Side-chain swaps in a minibinder against a LytTR-type domain

The starting design is a 92-residue minibinder modelled against an HTH LytTR-type domain-containing protein from Bacteroidales, which it meets with three strands, a helix and nearby loops. All structures and binding effects here are computed, so experiments might tell a different story.

Target: MPRLCINSRDELIIIDLEKVAYLRAQGNYTEVMYIEGQSLLLTLGLSRLETMIRDSMPKDRPGIFARMGRSLIINQRYLTRISVLNQKLTLSDRGKNAYSLSVPKDLLKGYKKAIAQAFASSAK

Starting design: RVYVPVKVSVSNPKSAFGKELLKRAEELVKSFPDLSPAEAYEKAEELRKEFSEKLKEINSKKSPDDSYVVFFAFRDEKGEFQVLTLSIDVDQ

Folding the sequences together gives this model.
Amino acid sequence: MPRLCINSRDELIIIDLEKVAYLRAQGNYTEVMYIEGQSLLLTLGLSRLETMIRDSMPKDRPGIFARMGRSLIINQRYLTRISVLNQKLTLSDRGKNAYSLSVPKDLLKGYKKAIAQAFASSAK
Amino acid sequence: RVYVPVKVSVSNPKSAFGKELLKRAEELVKSFPDLSPAEAYEKAEELRKEFSEKLKEINSKKSPDDSYVVFFAFRDEKGEFQVLTLSIDVDQ
Repeated sequence: MPRLCINSRDELIIIDLEKVAYLRAQGNYTEVMYIEGQSLLLTLGLSRLETMIRDSMPKDRPGIFARMGRSLIINQRYLTRISVLNQKLTLSDRGKNAYSLSVPKDLLKGYKKAIAQAFASSAK
Repeated sequence: RVYVPVKVSVSNPKSAFGKELLKRAEELVKSFPDLSPAEAYEKAEELRKEFSEKLKEINSKKSPDDSYVVFFAFRDEKGEFQVLTLSIDVDQ
């Protein structure tokens, strides 16, 4: 189970990455939203966290977290819907928890295209 | 190890920079079936670093909202859908 360890001057924070729904930049800090609804605020930038997440994940699964522009990283295991028209994507545990996130249209178009093409390739 | 062939798209494919990035990403993806996931990731990261440097060298007066994200889509060896994203930094 991949864990992210954030060791700072005054505290140690351990994050179970498989339970994270998304990370979102919020001013000078990053909000980590757990799929079950709890959140955590970190004084690290999103790009630094992206690198730390990448380094903590198994090399054979580098695509679990996806950067959606400057302000958002999502956990793709929870992706259930993309709406280009509404400029939203939905992360859900397919139970009681769901999150609708705003994403720029051009990013969603590219993301949706990549997913659709991957499913078409797997038809072999 | 061989992956299912990777498909690629770019979030801003119409600019000269985006067109070249897409061309290079499409060339790279042709090699992915011959690579392990770790090797494919390393090659993708090399591309990201190269284009981040190129972006710094072009006229940087473009809007900071201009975003270049490359999407590599594949199925892993368990058959699960994966998308690797490479975010190209846009500096002011």

The binder's strands lie against a helical stretch near the target's C-terminus. Binder F71 rests on target M68, L107, G110 and Y111, while binder A73, F81 and V83 cover target A114, I115, A118 and F119. Binder T85 hydrogen-bonds to the backbone of target R67. From the binder's second helix, Y41 reaches target R54 and P62.

Each round makes one or two swaps in the binder and compares the result with the parent sequence, the best design up to that point.

Round 1. What does Y41->D do in the second helix? Prediction: Binding is about unchanged in the model, and the parent sequence stays. Tyrosine hydrogen-bonds to target R54 and lies against both R54 and P62, whereas the shorter aspartate holds no steady contact. Binder Q82 takes over from L84 in touching target P62, but the contacts do not clearly explain why the loss is tolerated.

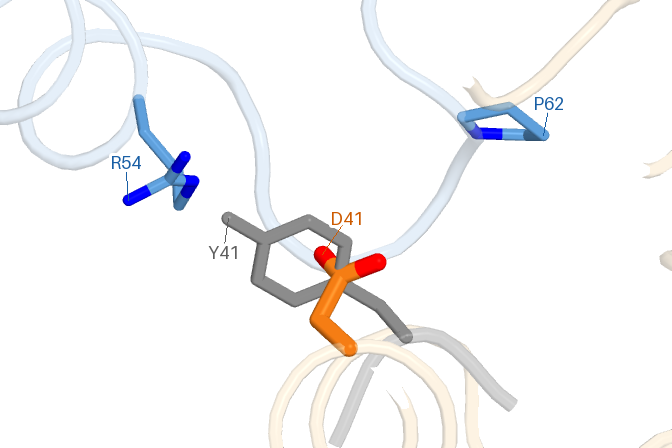
Y41->D beside target R54 and P62, with the old side chain in gray, the new one in orange and target residues in blue. Throughout, dashed lines are the polar contacts of just the one model drawn; the text counts only contacts that most of the models share.

Round 2. How does E45->D, a shorter acid in the same helix, fare? Prediction: The variant is a better predicted binder and becomes the parent sequence. Glutamate only grazes target R54, and aspartate has no lasting contact. The benefit may be indirect: binder D76 gains a salt bridge to target R61, while binder Q82 meets that arginine and hydrogen-bonds to the backbone of target D60.

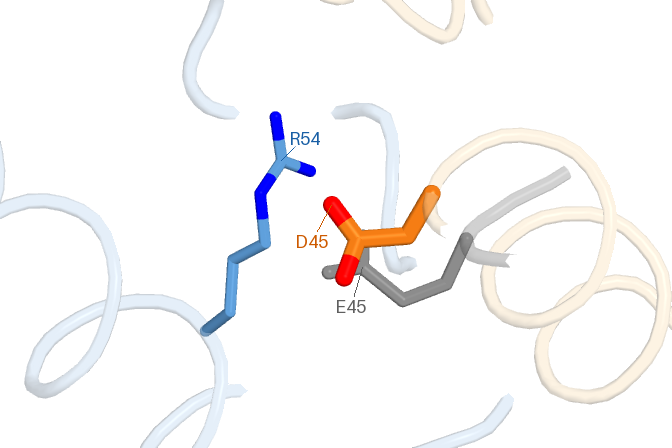
E45->D, shown with target R54.

Round 3. What follows from S9->T in the first strand? Prediction: It underperforms in silico and is set aside. Both side chains touch target G110 and hydrogen-bond to its backbone. Threonine, with its extra methyl group, also reaches target K113 and A114, so lost contacts do not explain the decline.

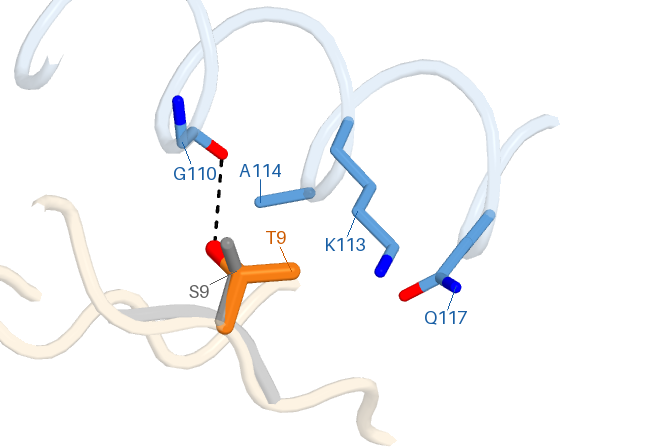
S9->T with target G110, K113, A114 and Q117.

Round 4. What if R75->E reverses a charge in the second strand? Prediction: Predicted binding is greatly reduced, and the swap is dropped. Arginine lies against target F119 and hydrogen-bonds to target S122, while glutamate merely brushes S122. Binder P5, K7 and S9 lose packing as well. Arginine's long stem and hydrogen-donating tip may suit this end of the target in a way a shorter acid cannot.

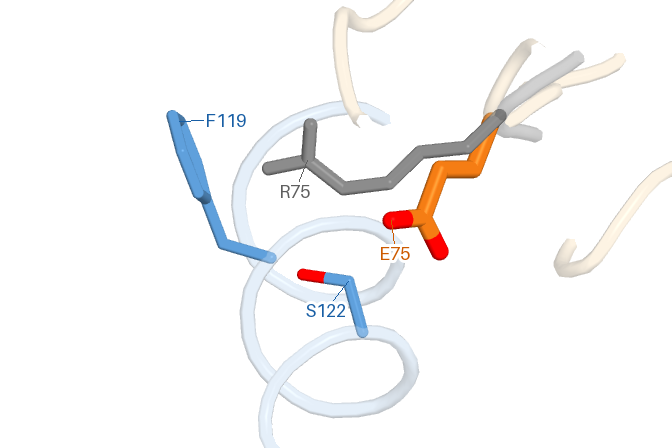
R75->E near target F119 and S122.

Round 5. How do K78->M in a loop and E80->Y in the third strand work together? Prediction: The pair comes out far behind in the prediction. Lysine's faint contact with target D60 disappears, as do glutamate's packing and salt bridge with target R61. Neither replacement finds a steady partner. Losing the charge pair is a plausible cost, though this round cannot divide the blame.

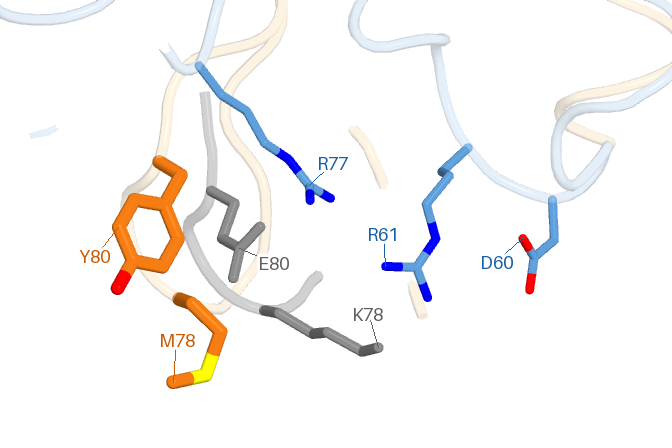
K78->M and E80->Y with target D60, R61 and R77.

Round 6. What comes of pairing A73->F with R75->V in the second strand? Prediction: The predicted effect is strongly negative. In the parent sequence, alanine sits against target A114, and arginine reaches target F119 and S122. The variant cannot be placed reliably on the target. A bulky ring might crowd the target helix, and valine lacks arginine's reach, but neither swap is tested alone.

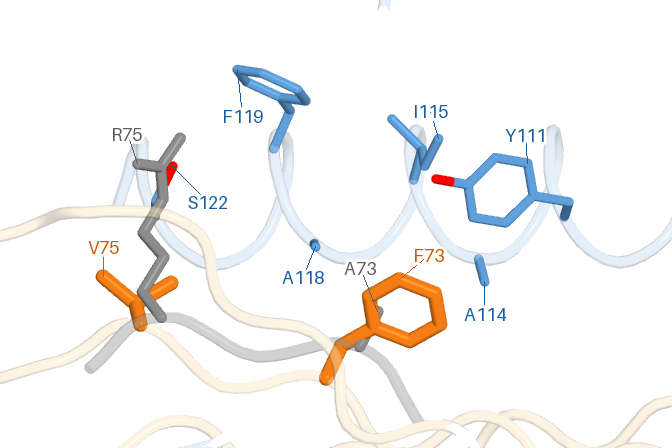
A73->F and R75->V with target Y111, A114, I115, A118, F119 and S122.

Round 7. Does a different ring, Y41->H, matter in the second helix? Prediction: This is a poorer predicted binder, so tyrosine stays. Histidine still touches target R54 but lacks the hydrogen bond to it and the contact with target P62. The salt bridge from binder D76 to target R61 also goes. Since aspartate is tolerated here in round 1, the missing tyrosine contacts are probably not the whole explanation.

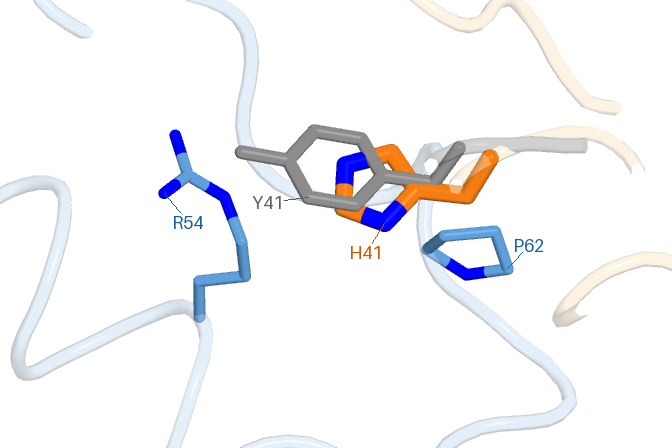
Y41->H alongside target R54 and P62.

Round 8. What happens with Y41->F in the helix and R75->D in the second strand? Prediction: The combination underperforms badly in silico. No dependable bound arrangement emerges. Phenylalanine lacks the hydroxyl that tyrosine can offer target R54, and aspartate is much shorter than the arginine that reaches target F119 and S122. The result echoes the acid in round 4, although either swap could contribute.

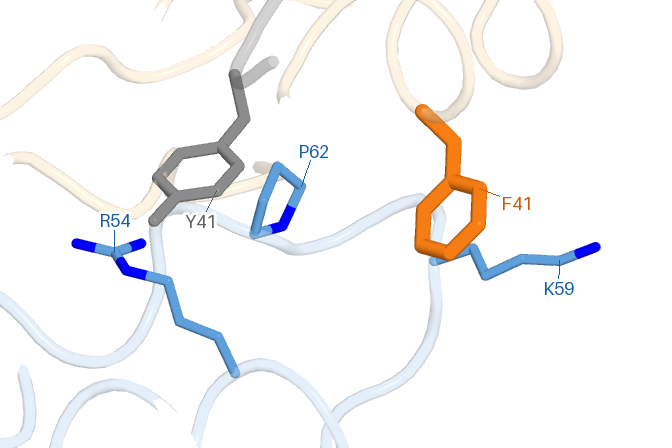
Y41->F, laid onto the earlier design's pose, with target R54, K59 and P62.

Round 9. How does the third strand take T85->I? Prediction: Predicted binding falls sharply, and threonine is retained. Threonine rests on target A66 and hydrogen-bonds to the backbone of target R67, whereas the variant's placement is uncertain. Isoleucine is larger and has no hydroxyl, so it may crowd the target strand or leave a backbone group without a partner.

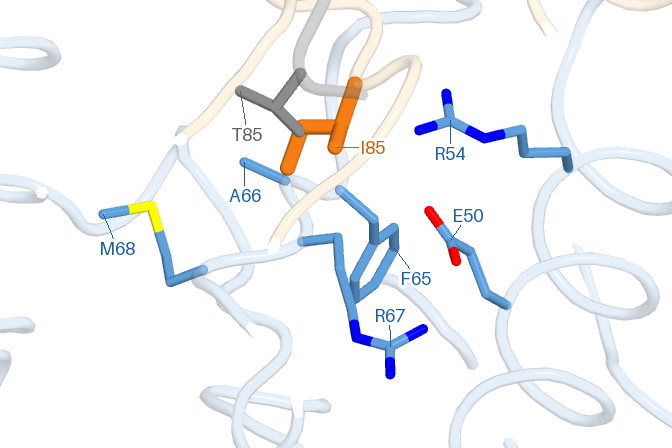
T85->I, overlaid on the earlier design's pose, with target E50, R54, F65, A66, R67 and M68.

Round 10. What does E80->W do in the third strand? Prediction: It comes out behind in the prediction and is not kept. Glutamate pairs with the positive charge of target R61, while tryptophan makes no stable contact. Binder F74 and Q82 gain packing against target P62, but binder P5, K7 and S9 lose theirs elsewhere. As in round 5, an aromatic ring seems a poor substitute for the acid.

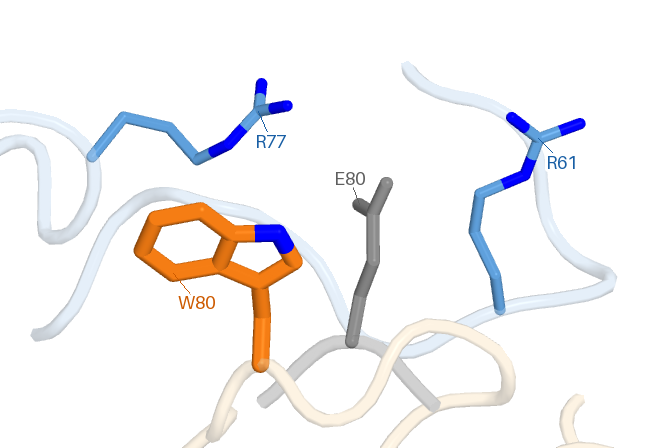
E80->W next to target R61 and R77.

Round 11. What is the effect of adding a hydroxyl to the second strand with A73->S? Prediction: The predicted effect is negative, and alanine remains. Serine keeps the contact with target A114, hydrogen-bonds to its backbone and also touches target A118. Other contacts come and go. Burying a polar group against these nonpolar side chains may cost more than the hydrogen bond returns.

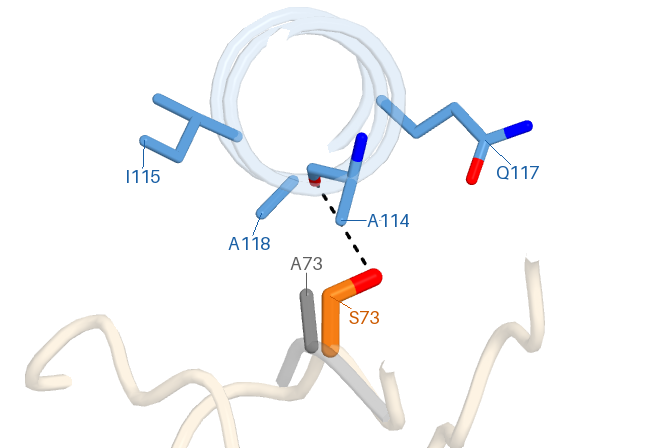
A73->S with target A114, I115, Q117 and A118.

Round 12. Where does F81->P in the third strand lead? Prediction: It outperforms the parent sequence in silico and is carried forward. Phenylalanine contacts target I115 and F119, while proline meets target A118 and F119, and the binder shifts position. Binder Y3, F71 and A73 gain contacts with target P62, A114 and A118, respectively, as binder P5, K7 and S9 give some up. Proline often disrupts strands, but here its compact ring may let the neighbors settle more favorably.

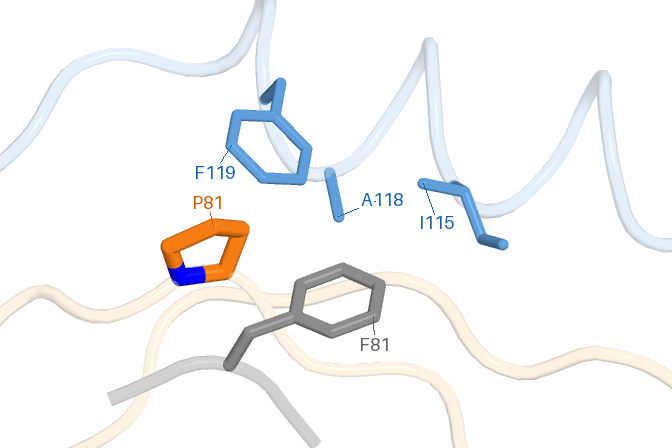
F81->P beside target I115, A118 and F119.

Round 13. What does trimming a loop residue with V90->A change? Prediction: Predicted binding is essentially unchanged, so the parent sequence keeps valine. Valine makes a backbone hydrogen bond with target R70, and alanine has no persistent contact. That bond, close to the binder's end, appears to contribute little.

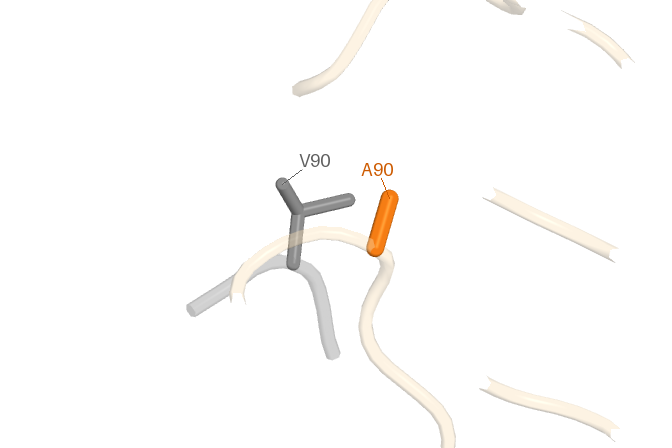
V90->A, with no target residue close enough to be drawn.

Round 14. How do S9->T in the first strand and S67->F in the second fare together? Prediction: The pair comes out ahead in the prediction, and both swaps enter the parent sequence. Binder S67 only skims target G69, whereas phenylalanine spreads across target R67, G69 and R70. A flat ring plausibly suits a surface made of glycine and arginine stems. At binder position 9, faint contacts with target A114 and Q117 give way to packing against target G110. Binder A38 and Y41 also reach target D60, and binder K62 meets target R70. Round 3 makes it tempting to credit phenylalanine, but the pose has shifted since then, and neither swap is isolated in this setting.

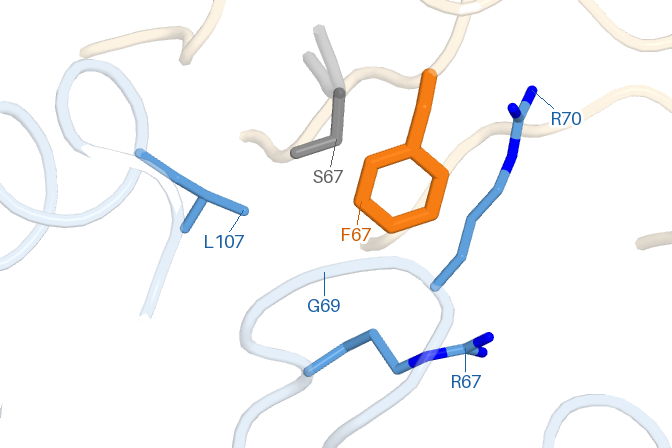
S67->F with target R67, G69, R70 and L107.

Round 15. What if D66->I makes a loop position hydrophobic? Prediction: The result is a poorer predicted binder and is discarded. Both side chains only graze target R70. However, binder K62 and S63 lose contacts with that arginine, and binder A38 parts from target D60. Aspartate may matter mainly for holding the loop in shape.

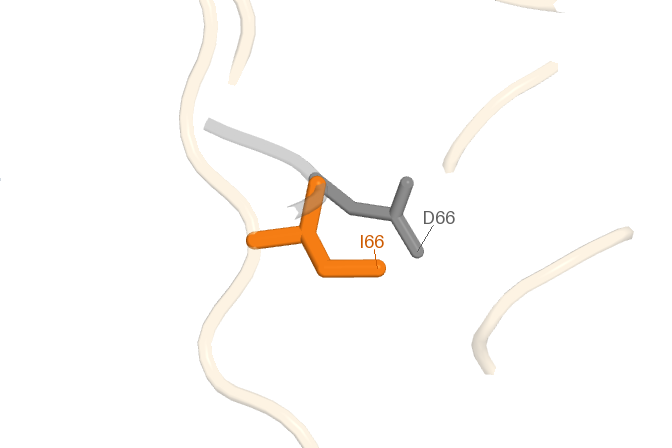
D66->I, with no target residue near enough to show.

Round 16. How does the same loop respond to S63->T? Prediction: Predicted binding is reduced, and serine stays. The backbone hydrogen bond between binder S63 and target R70 dwindles to a light touch, and binder K62 no longer rests against that arginine. Threonine's branching may disfavor the loop geometry behind these contacts.

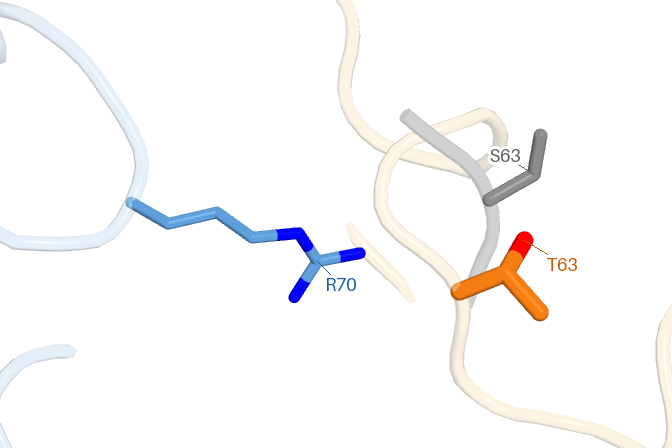
S63->T, shown with target R70.

Round 17. What does Q82->V bring to the third strand? Prediction: The variant underperforms in silico and is left behind. Glutamine lies against target P62, while valine makes only glancing contact with target P62 and A118. Binder R75 gains a hydrogen bond to the backbone of target A118, but packing is lost at target D60 and R70. Valine generally suits strands, yet it may be too short here.

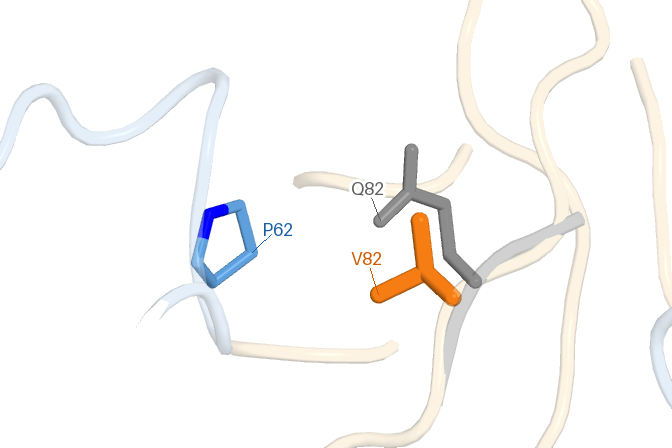
Q82->V near target P62.

Round 18. What results from Y41->Q in the helix plus A73->V in the second strand? Prediction: This is a much poorer predicted binder, and neither swap is kept. Tyrosine now spans target D60, R61 and P62, whereas glutamine contacts target R54 instead. Valine keeps alanine's contacts with target A114 and A118 but loses target Q117, and binder R75 loses its hydrogen bond to the backbone of target F119. Releasing the target loop, crowding the target helix or both could be responsible.

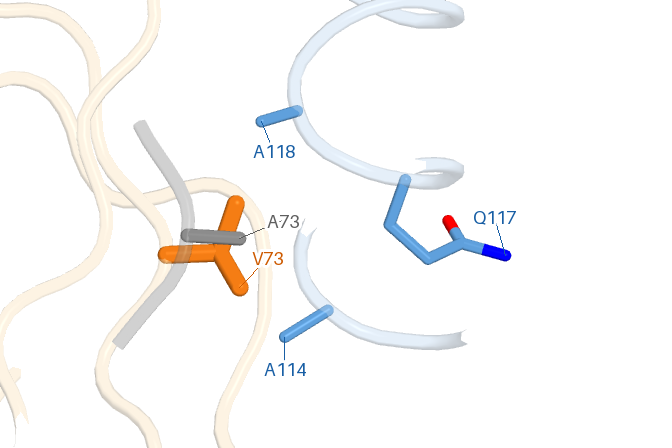
A73->V with target A114, Q117 and A118.

The best design overall comes from round 14 and carries S9->T, E45->D, S67->F and F81->P. It is a far better predicted binder than the starting design, and its interface is modelled with confidence.

Final design: RVYVPVKVTVSNPKSAFGKELLKRAEELVKSFPDLSPAEAYEKADELRKEFSEKLKEINSKKSPDDFYVVFFAFRDEKGEPQVLTLSIDVDQ

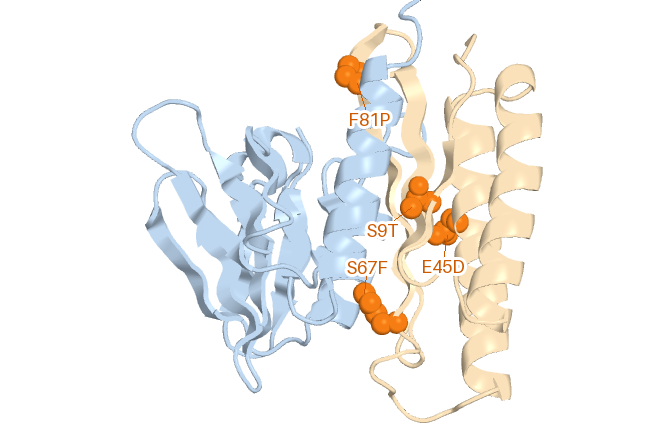
The whole final complex, with the target in pale blue, the binder in pale orange and side chains that differ from the start as orange spheres.

What does this target want from a binder? The predictions favor a largely nonpolar strand face against the target surface from L107 to F119. Binder V69, F71 and V83 supply much of it, though they are never varied. Beside them, compact side chains do well: alanine at binder position 73, where even serine is a setback, and proline at 81. At the edge, the predictions prefer arginine at binder position 75, which ends up hydrogen-bonding to the backbone of target F119 and S121. Every variant that replaces it falls far behind.

Around target A66 to R70, the favored arrangement has threonine at binder position 85 and a loop that keeps S63 and D66. Binder F67 covers this patch, with the caveat that its predicted benefit is seen only together with T9. Toward the target's D60 to P62 loop, the predictions support binder Y41 and Q82, although an early aspartate at 41 is tolerated. They also prefer aspartate at binder position 45, apparently indirectly, and glutamate over an aromatic ring at 80, at least before the pose shifts.

The swaps to avoid, by these predictions, are an acid at binder position 75, isoleucine at 85, valine at 82, branched replacements at 63 and 66, and polarity or possibly extra bulk at 73. Extra contacts at one residue do not guarantee a better predicted binder, so each swap is best judged across the whole interface.